The target was a Tr-type G domain-containing protein from Bacteroidota: MEIIVLEGHSNKGKTTTIGLLHQILLQNGGTSTNKQPLGGDQNDFSDIVVNYKNLKIAIFTMGDNSTSISQAIVQYDSLGCNFFICSLSTGTPKIRAHNRINQYQNTRIQKTLSSQNISENQANNNDANQLFQLI

The starting binder was a nanobody, numbered sequentially along its chain, as was the target: EVQLVESGGGLVQAGGSLRLFCAASGFTFSTLDLAWLRQAPGKRREWVALIFRRGSTFYAKSVKDRFTISRDNAKNTVSLQMNSLKPEDTAIYFCAKFSMVGPKFFSSWGQGTQVTVSS

Here is the predicted structure of the unmutated complex.
Amino acid sequence: MEIIVLEGHSNKGKTTTIGLLHQILLQNGGTSTNKQPLGGDQNDFSDIVVNYKNLKIAIFTMGDNSTSISQAIVQYDSLGCNFFICSLSTGTPKIRAHNRINQYQNTRIQKTLSSQNISENQANNNDANQLFQLI
Amino acid sequence: EVQLVESGGGLVQAGGSLRLFCAASGFTFSTLDLAWLRQAPGKRREWVALIFRRGSTFYAKSVKDRFTISRDNAKNTVSLQMNSLKPEDTAIYFCAKFSMVGPKFFSSWGQGTQVTVSS
């Protein structure tokens, strides 16, 4: 299983970006199996997307919980998922999540922030397309 | 808590078919994601089929295209149609609650039903 991590500060568009990635996957022939809310105030969700390139793509956006990320990685690997796409909030060590992620082939993508030259929507769409190219 | 009761196991010849049933109670059935697992003698319990509350299904590679999981929300039941049975399918079959969130994927399984496939 390969792990793709979108890293950045809390409330900086990571969940929205992974939501855009989820939509891109569905638009390109992916099928949502069980999109569910994970709770919290950021509209975090989980899903397994199937049928895109005959892959099983796990999505898990609860980036503030190091233990939940570490457990989810093991559980989705046991289901035979090819990819695990998650967010990871910076600002706390997240040692348990990092240790688990480092046991797998992984790619870390830094969240692009808005600026004078890039709107939030542009930053999120650009990051979502970058994530999509890694699948 | 959800209570799950398996039935429909038995003895069958290789190449034969069986249908297993799981009755659910003590919870709102339409909110459950459910699975079939099996345990052969001396082996670990392994998952064989999943069905999400919205009807999407997943199968272990060893049973794909031979087994079909389905749910009947009106009867609060999940079933497993097993076709082209092999001696390797001999096991105790369990119905379980499945969760994508929390410390365990599988919980609340019943006592199981024995399936024996003779060569």

The site joined a target loop bearing Thr33 and Asn34, strand residues Gln36, Leu38, Ile48 and Val50, and helix residues Gln75, Tyr76 and Leu79. The nanobody approached it with all three binding loops (CDRs) and framework Trp47. All structures and binding changes came from a model's assessment of each predicted interface, not from measurement. Each mutant was compared with the reference, the best design up to that point.

## Arginine 54 to tyrosine

Weaker binding was computed for arginine 54 to tyrosine, in CDR2. The arginine had no stable target contact and the mutant could not be placed reliably, so contacts did not explain the loss.

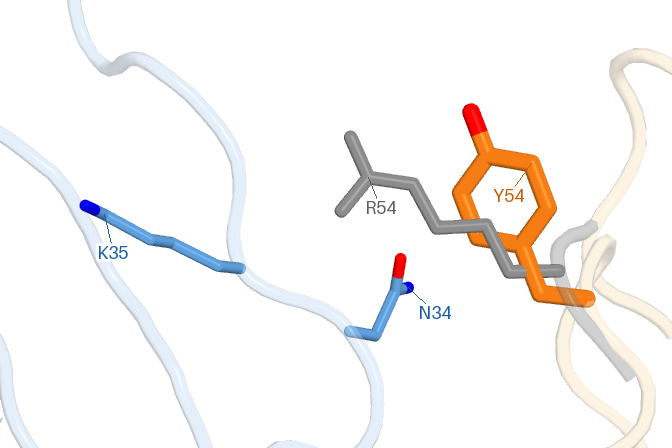
Arginine 54 (gray) to tyrosine (orange), with target Asn34 and Lys35 in blue. These views use one predicted model apiece and draw its polar contacts as dashes; the text follows the consensus of the predictions, so the two can differ.

## Phenylalanine 52 to asparagine

For phenylalanine 52 to asparagine, predicted affinity declined sharply. The CDR2 ring had rested against target Thr33 and Asn34. The mutant had no convincing binding mode, perhaps because a small amide could not replace that broad surface.

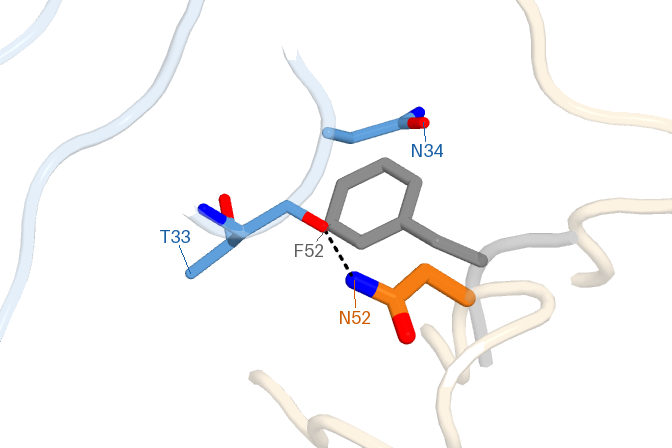
Phenylalanine 52 to asparagine, with target Thr33 and Asn34.

## Phenylalanine 105 to serine

The phenylalanine 105 to serine mutant was expected to keep about the same affinity, and was not adopted. The CDR3 ring had lain against target Gln75 and Leu79, whereas serine only grazed Gln75. Why this cost so little was unclear.

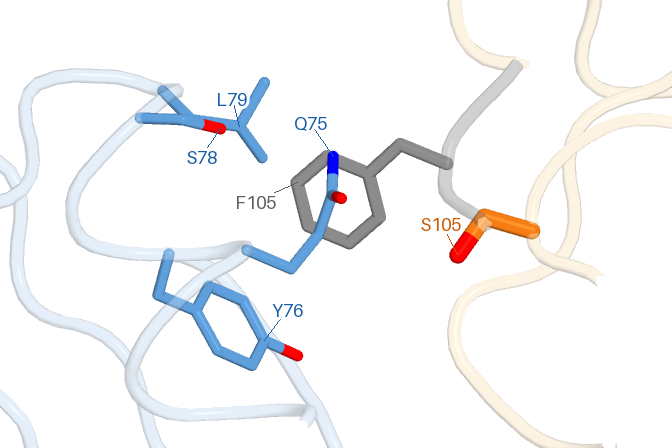
Phenylalanine 105 to serine, with target Gln75, Tyr76, Ser78 and Leu79.

## Leucine 50 to phenylalanine

Much weaker binding was computed for leucine 50 to phenylalanine, in CDR2. Leucine had made a hydrophobic contact with target Leu79. The bulkier ring may not have fitted, although the mutant's placement was too uncertain to tell.

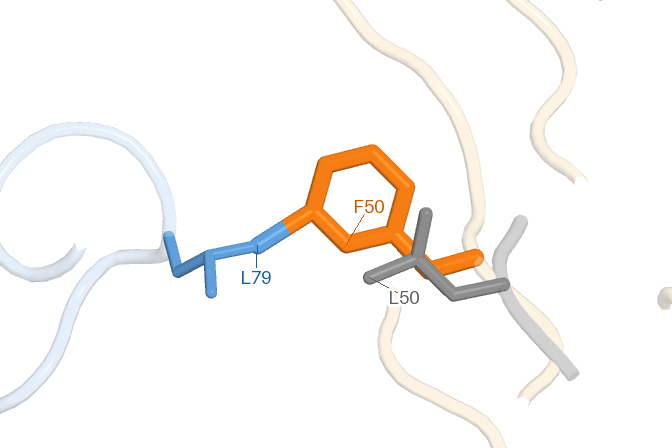
Leucine 50 to phenylalanine, with target Leu79.

## Arginine 53 to asparagine

For arginine 53 to asparagine, predicted affinity improved, and this mutant became the reference. The CDR2 arginine had brushed target Asn34 and Gln36, and asparagine touched Thr33 and Asn34 just as lightly.

Binder Asp33 now packed against target Asn34, and binder Val101 against target Gln36. Hydrogen bonds were lost from Asp33 to target Gln36 and from binder Ser56 to the target Thr33 backbone. The shorter, neutral side chain may have helped by letting its neighbors settle.

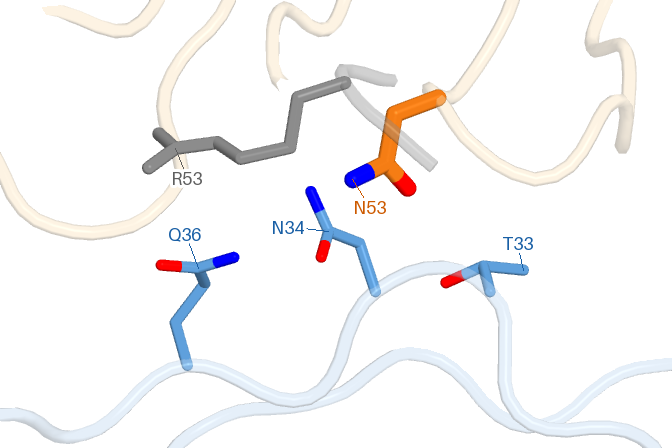
Arginine 53 to asparagine, with target Thr33, Asn34 and Gln36.

## Methionine 100 to isoleucine

The methionine 100 to isoleucine mutant was predicted to lose affinity. The CDR3 methionine had reached target Asn34, Asp47, Ile48 and Tyr76. Isoleucine kept Tyr76 but otherwise met Phe60, Ala72 and Gln75. Despite gains elsewhere, binder Trp47 lost its hydrogen bond to the target Ser78 backbone, and binder Phe98 left target Leu79. A shorter, branched chain seemed to seat the nanobody differently.

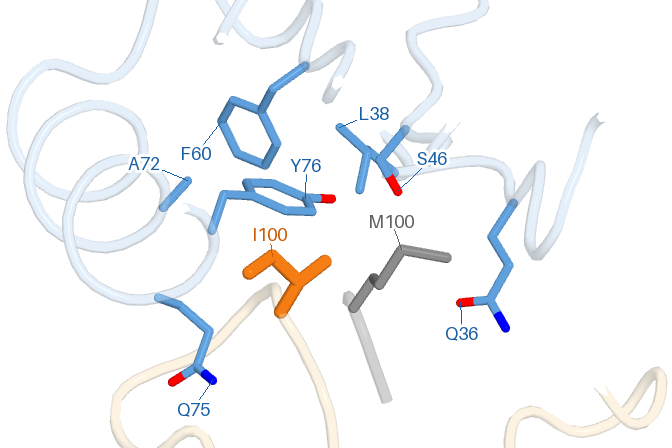
Methionine 100 to isoleucine, with target residues including Phe60, Ala72, Gln75 and Tyr76.

## Phenylalanine 52 to leucine

Far weaker binding was computed for phenylalanine 52 to leucine. The ring had covered target Thr33, and no dependable complex emerged without it. Since leucine fared poorly, as asparagine had, ring shape probably mattered beyond hydrophobicity.

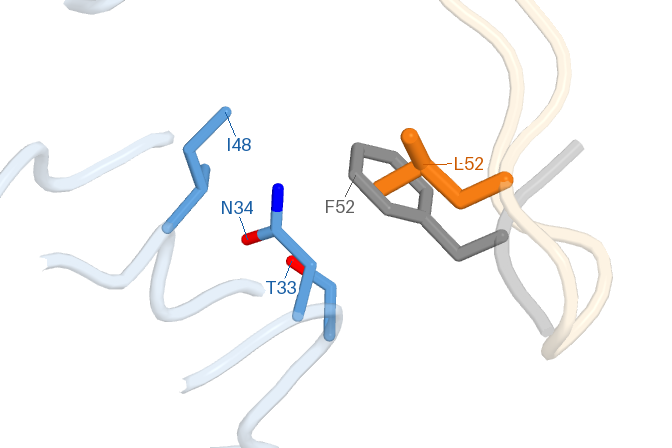
Phenylalanine 52 to leucine, with target Thr33, Asn34 and Ile48.

## Positions 33 and 106

For aspartate 33 to histidine with phenylalanine 106 to tryptophan, predicted affinity fell steeply. Asp33 in CDR1 had hydrogen-bonded to target Asn34, while Phe106 in CDR3 had skimmed target Leu79. Both substitutions added bulk, but the mutant's position was uncertain and neither could be blamed alone.

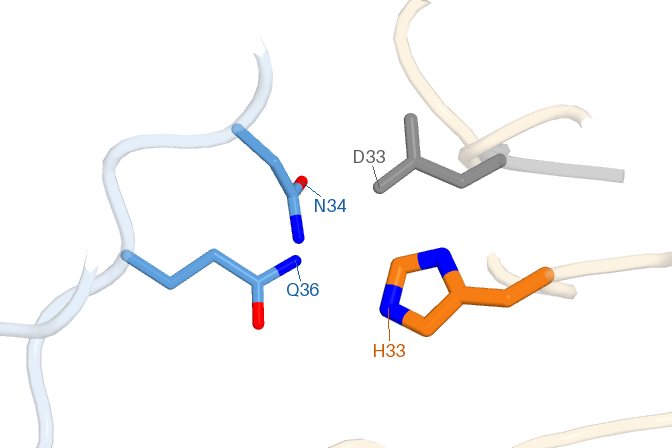
Aspartate 33 to histidine, with target Asn34 and Gln36.

## Valine 101 to alanine

The valine 101 to alanine mutant was predicted to gain substantial affinity and became the reference. The CDR3 valine had contacted target Gln36 and Leu38, and alanine kept only Gln36. However, binder Met100 gained a backbone hydrogen bond to target Ser46, suggesting that the smaller side chain let the loop approach the strand more closely.

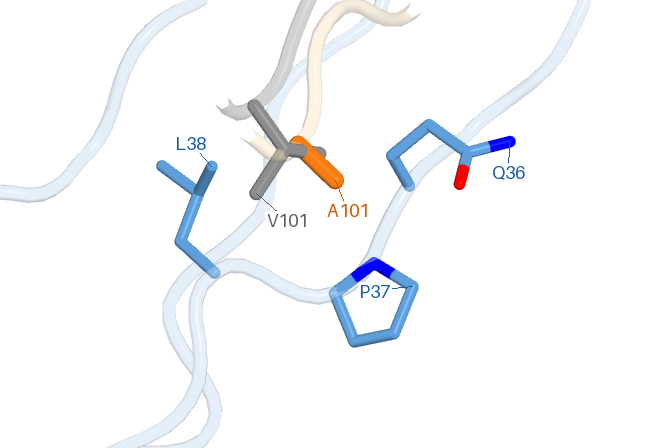
Valine 101 to alanine, with target Gln36, Pro37 and Leu38.

## Phenylalanine 52 to asparagine, revisited

Much weaker binding was again computed for phenylalanine 52 to asparagine. The ring's packing against target Thr33 and Asn34 gave way to an ill-defined complex, so the substitutions adopted since the start had apparently not made it dispensable.

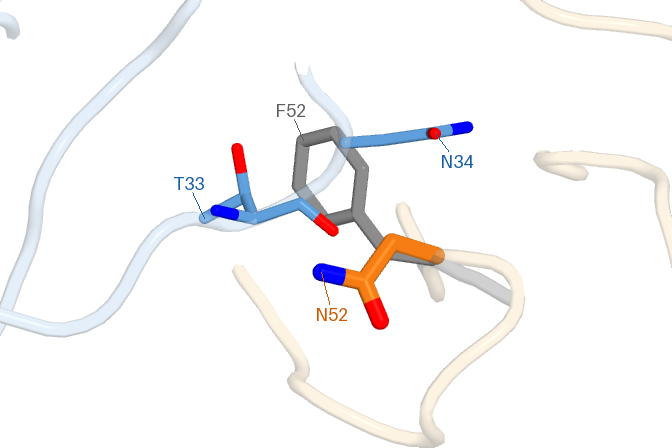
Phenylalanine 52 to asparagine, laid onto the earlier design's pose, with target Thr33 and Asn34.

## Aspartate 33 to threonine

For aspartate 33 to threonine, modelled affinity dropped sharply. Threonine still hydrogen-bonded to target Asn34 but no longer packed against it, and binder Ala101 lost its contact with target Gln36. The hydrogen bond alone seemed insufficient without aspartate's shape or charge.

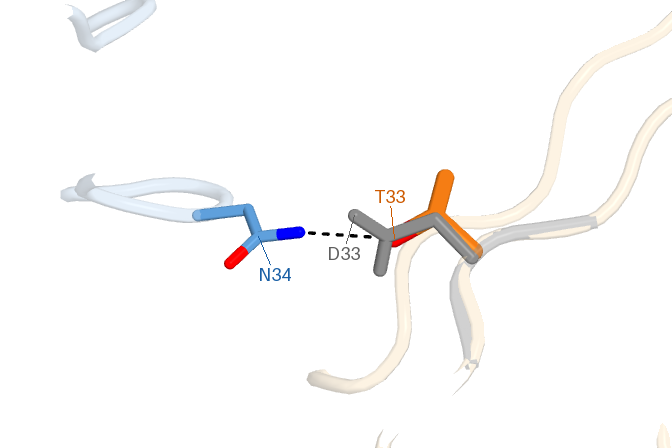
Aspartate 33 to threonine, with target Asn34.

## Positions 54 and 56

The mutant combining arginine 54 to lysine and serine 56 to isoleucine was predicted to gain affinity, and both CDR2 substitutions entered the reference. Lysine, like arginine, only grazed target Ser32 and Thr33. Serine had lightly touched target Thr33 and Val50, whereas isoleucine packed against Thr33. Its added nonpolar surface was a plausible cause, but neither substitution was tested alone.

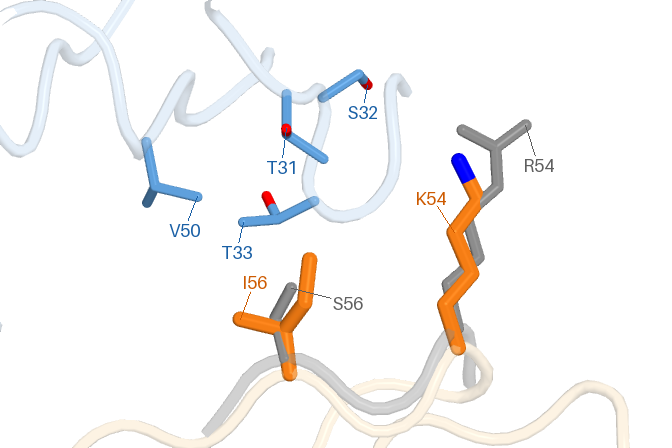
Serine 56 to isoleucine and arginine 54 to lysine, with target Thr31, Ser32, Thr33 and Val50.

## Positions 33 and 98

Far weaker binding was computed for aspartate 33 to glutamate with phenylalanine 98 to histidine. The longer glutamate kept the contacts with target Asn34 and added a hydrogen bond to Gln36. In CDR3, histidine gave up phenylalanine's packing against target Leu79 and merely brushed Gln75. The nanobody shifted and exchanged other contacts, and the two effects could not be separated.

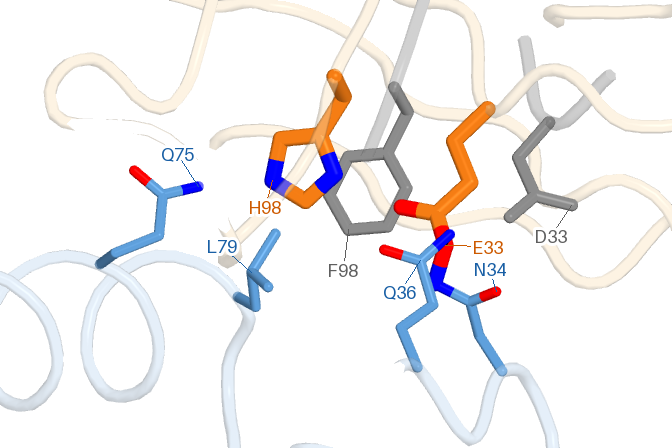
Aspartate 33 to glutamate and phenylalanine 98 to histidine, with target Asn34, Gln36, Gln75 and Leu79.

## Asparagine 53 to serine

For asparagine 53 to serine, predicted affinity held roughly steady, and the reference kept asparagine. Faint contacts with target Thr33 and Asn34 disappeared, while binder Ile56 gained packing against target Val50. Position 53 seemed to contribute little directly.

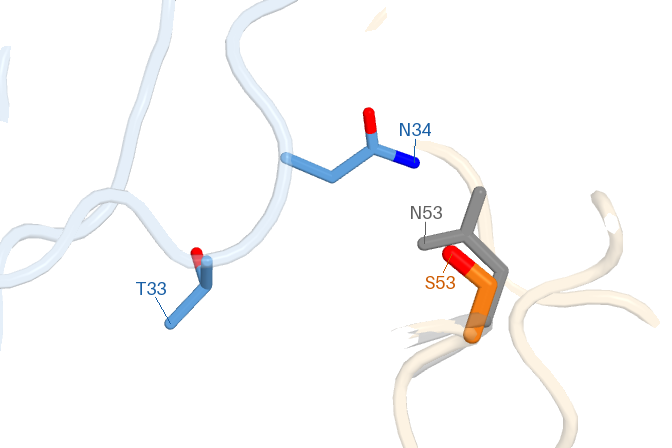
Asparagine 53 to serine, with target Thr33 and Asn34.

## Phenylalanine 105 to valine

The phenylalanine 105 to valine mutant was expected to lose much affinity. Phenylalanine had spanned target Gln75, Tyr76 and Leu79, with its backbone hydrogen-bonded to Gln75. Valine retained only the Gln75 packing, and binder Met100 traded target Asn34, Ser46 and Asp47 for Ala72 and Gln75. Because serine had been tolerated in the starting design, the ring's importance may have depended on the surrounding loop, or valine's branching may have been unfavorable.

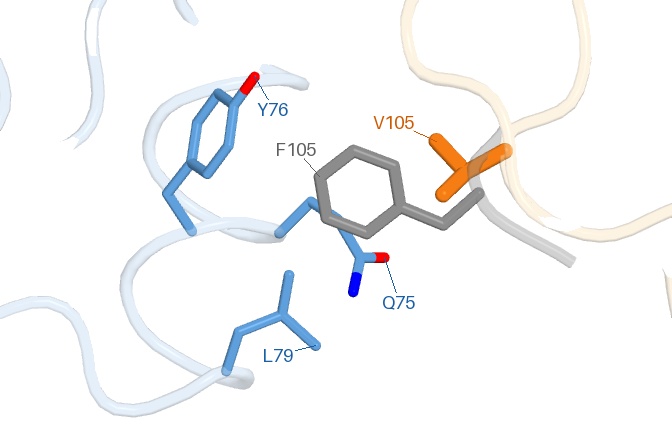
Phenylalanine 105 to valine, with target Gln75, Tyr76 and Leu79.

## Methionine 100 to histidine

Weaker binding was computed for methionine 100 to histidine. Histidine kept the backbone hydrogen bond to target Ser46 and added bonds to Ser46, Tyr76 and the Asn34 backbone, but lost packing against Asn34 and Ile48. Isoleucine had lost those contacts too, suggesting that methionine's flexible, nonpolar reach outweighed extra hydrogen bonds.

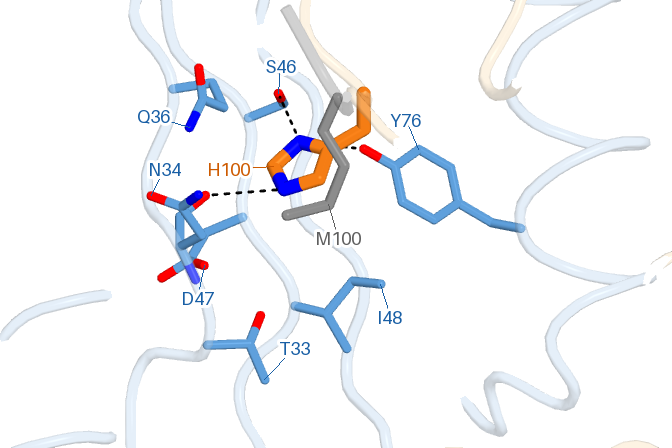
Methionine 100 to histidine, with target residues including Asn34, Ser46, Ile48 and Tyr76.

## Positions 105 and 106

For phenylalanine 105 to histidine with phenylalanine 106 to valine, predicted affinity declined greatly. Histidine still engaged target Gln75 and Tyr76, but neither new residue reached target Leu79, which both rings had touched. Lost hydrophobic cover may have been responsible, though each substitution's share was unknown.

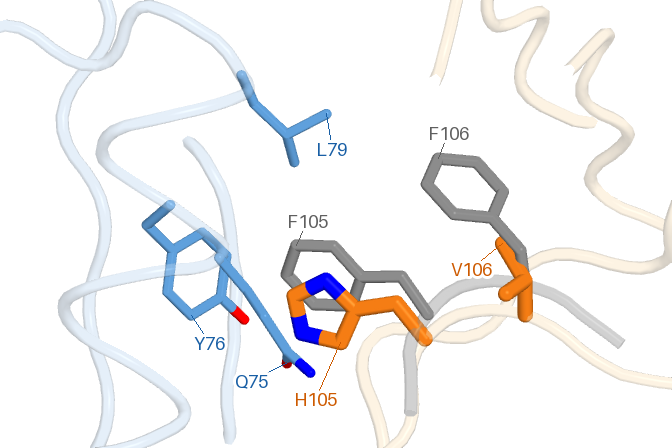
Phenylalanine 105 to histidine and phenylalanine 106 to valine, with target Gln75, Tyr76 and Leu79.

## What the predictions favored

The best design carried arginine 53 to asparagine, arginine 54 to lysine, serine 56 to isoleucine and valine 101 to alanine. Its interface was confidently modelled, with far tighter predicted binding than the start.

Its sequence was: EVQLVESGGGLVQAGGSLRLFCAASGFTFSTLDLAWLRQAPGKRREWVALIFNKGITFYAKSVKDRFTISRDNAKNTVSLQMNSLKPEDTAIYFCAKFSMAGPKFFSSWGQGTQVTVSS

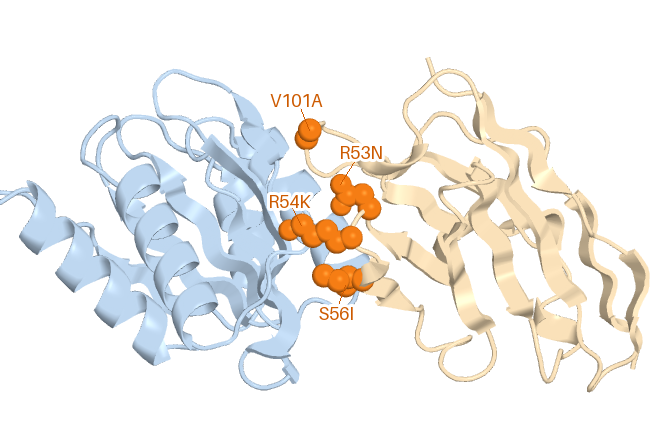
The final complex, with the target pale blue, the binder pale orange and the substituted side chains as orange spheres.

Against the target loop, the predictions favored a binder with aspartate at 33, an aromatic ring at 52, a short polar residue at 53, and Ile56 together with Lys54. Binder Phe58, never varied, extended this patch to target Ile48, Val50 and Lys56. At the strands, they favored flexible Met100 beside small Ala101 in the binder. Along the helix, binder Trp47, Phe98 and Phe105 covered target Leu79, while the backbones of binder Pro103 and Phe105 hydrogen-bonded to target Gln75.

The predictions argued against removing the binder's ring at 52, adding one at 50, placing tyrosine at 54, or replacing Asp33, Met100 or, in the improved design, Phe105. Extra hydrogen bonds were not favored when they came at the expense of nonpolar packing.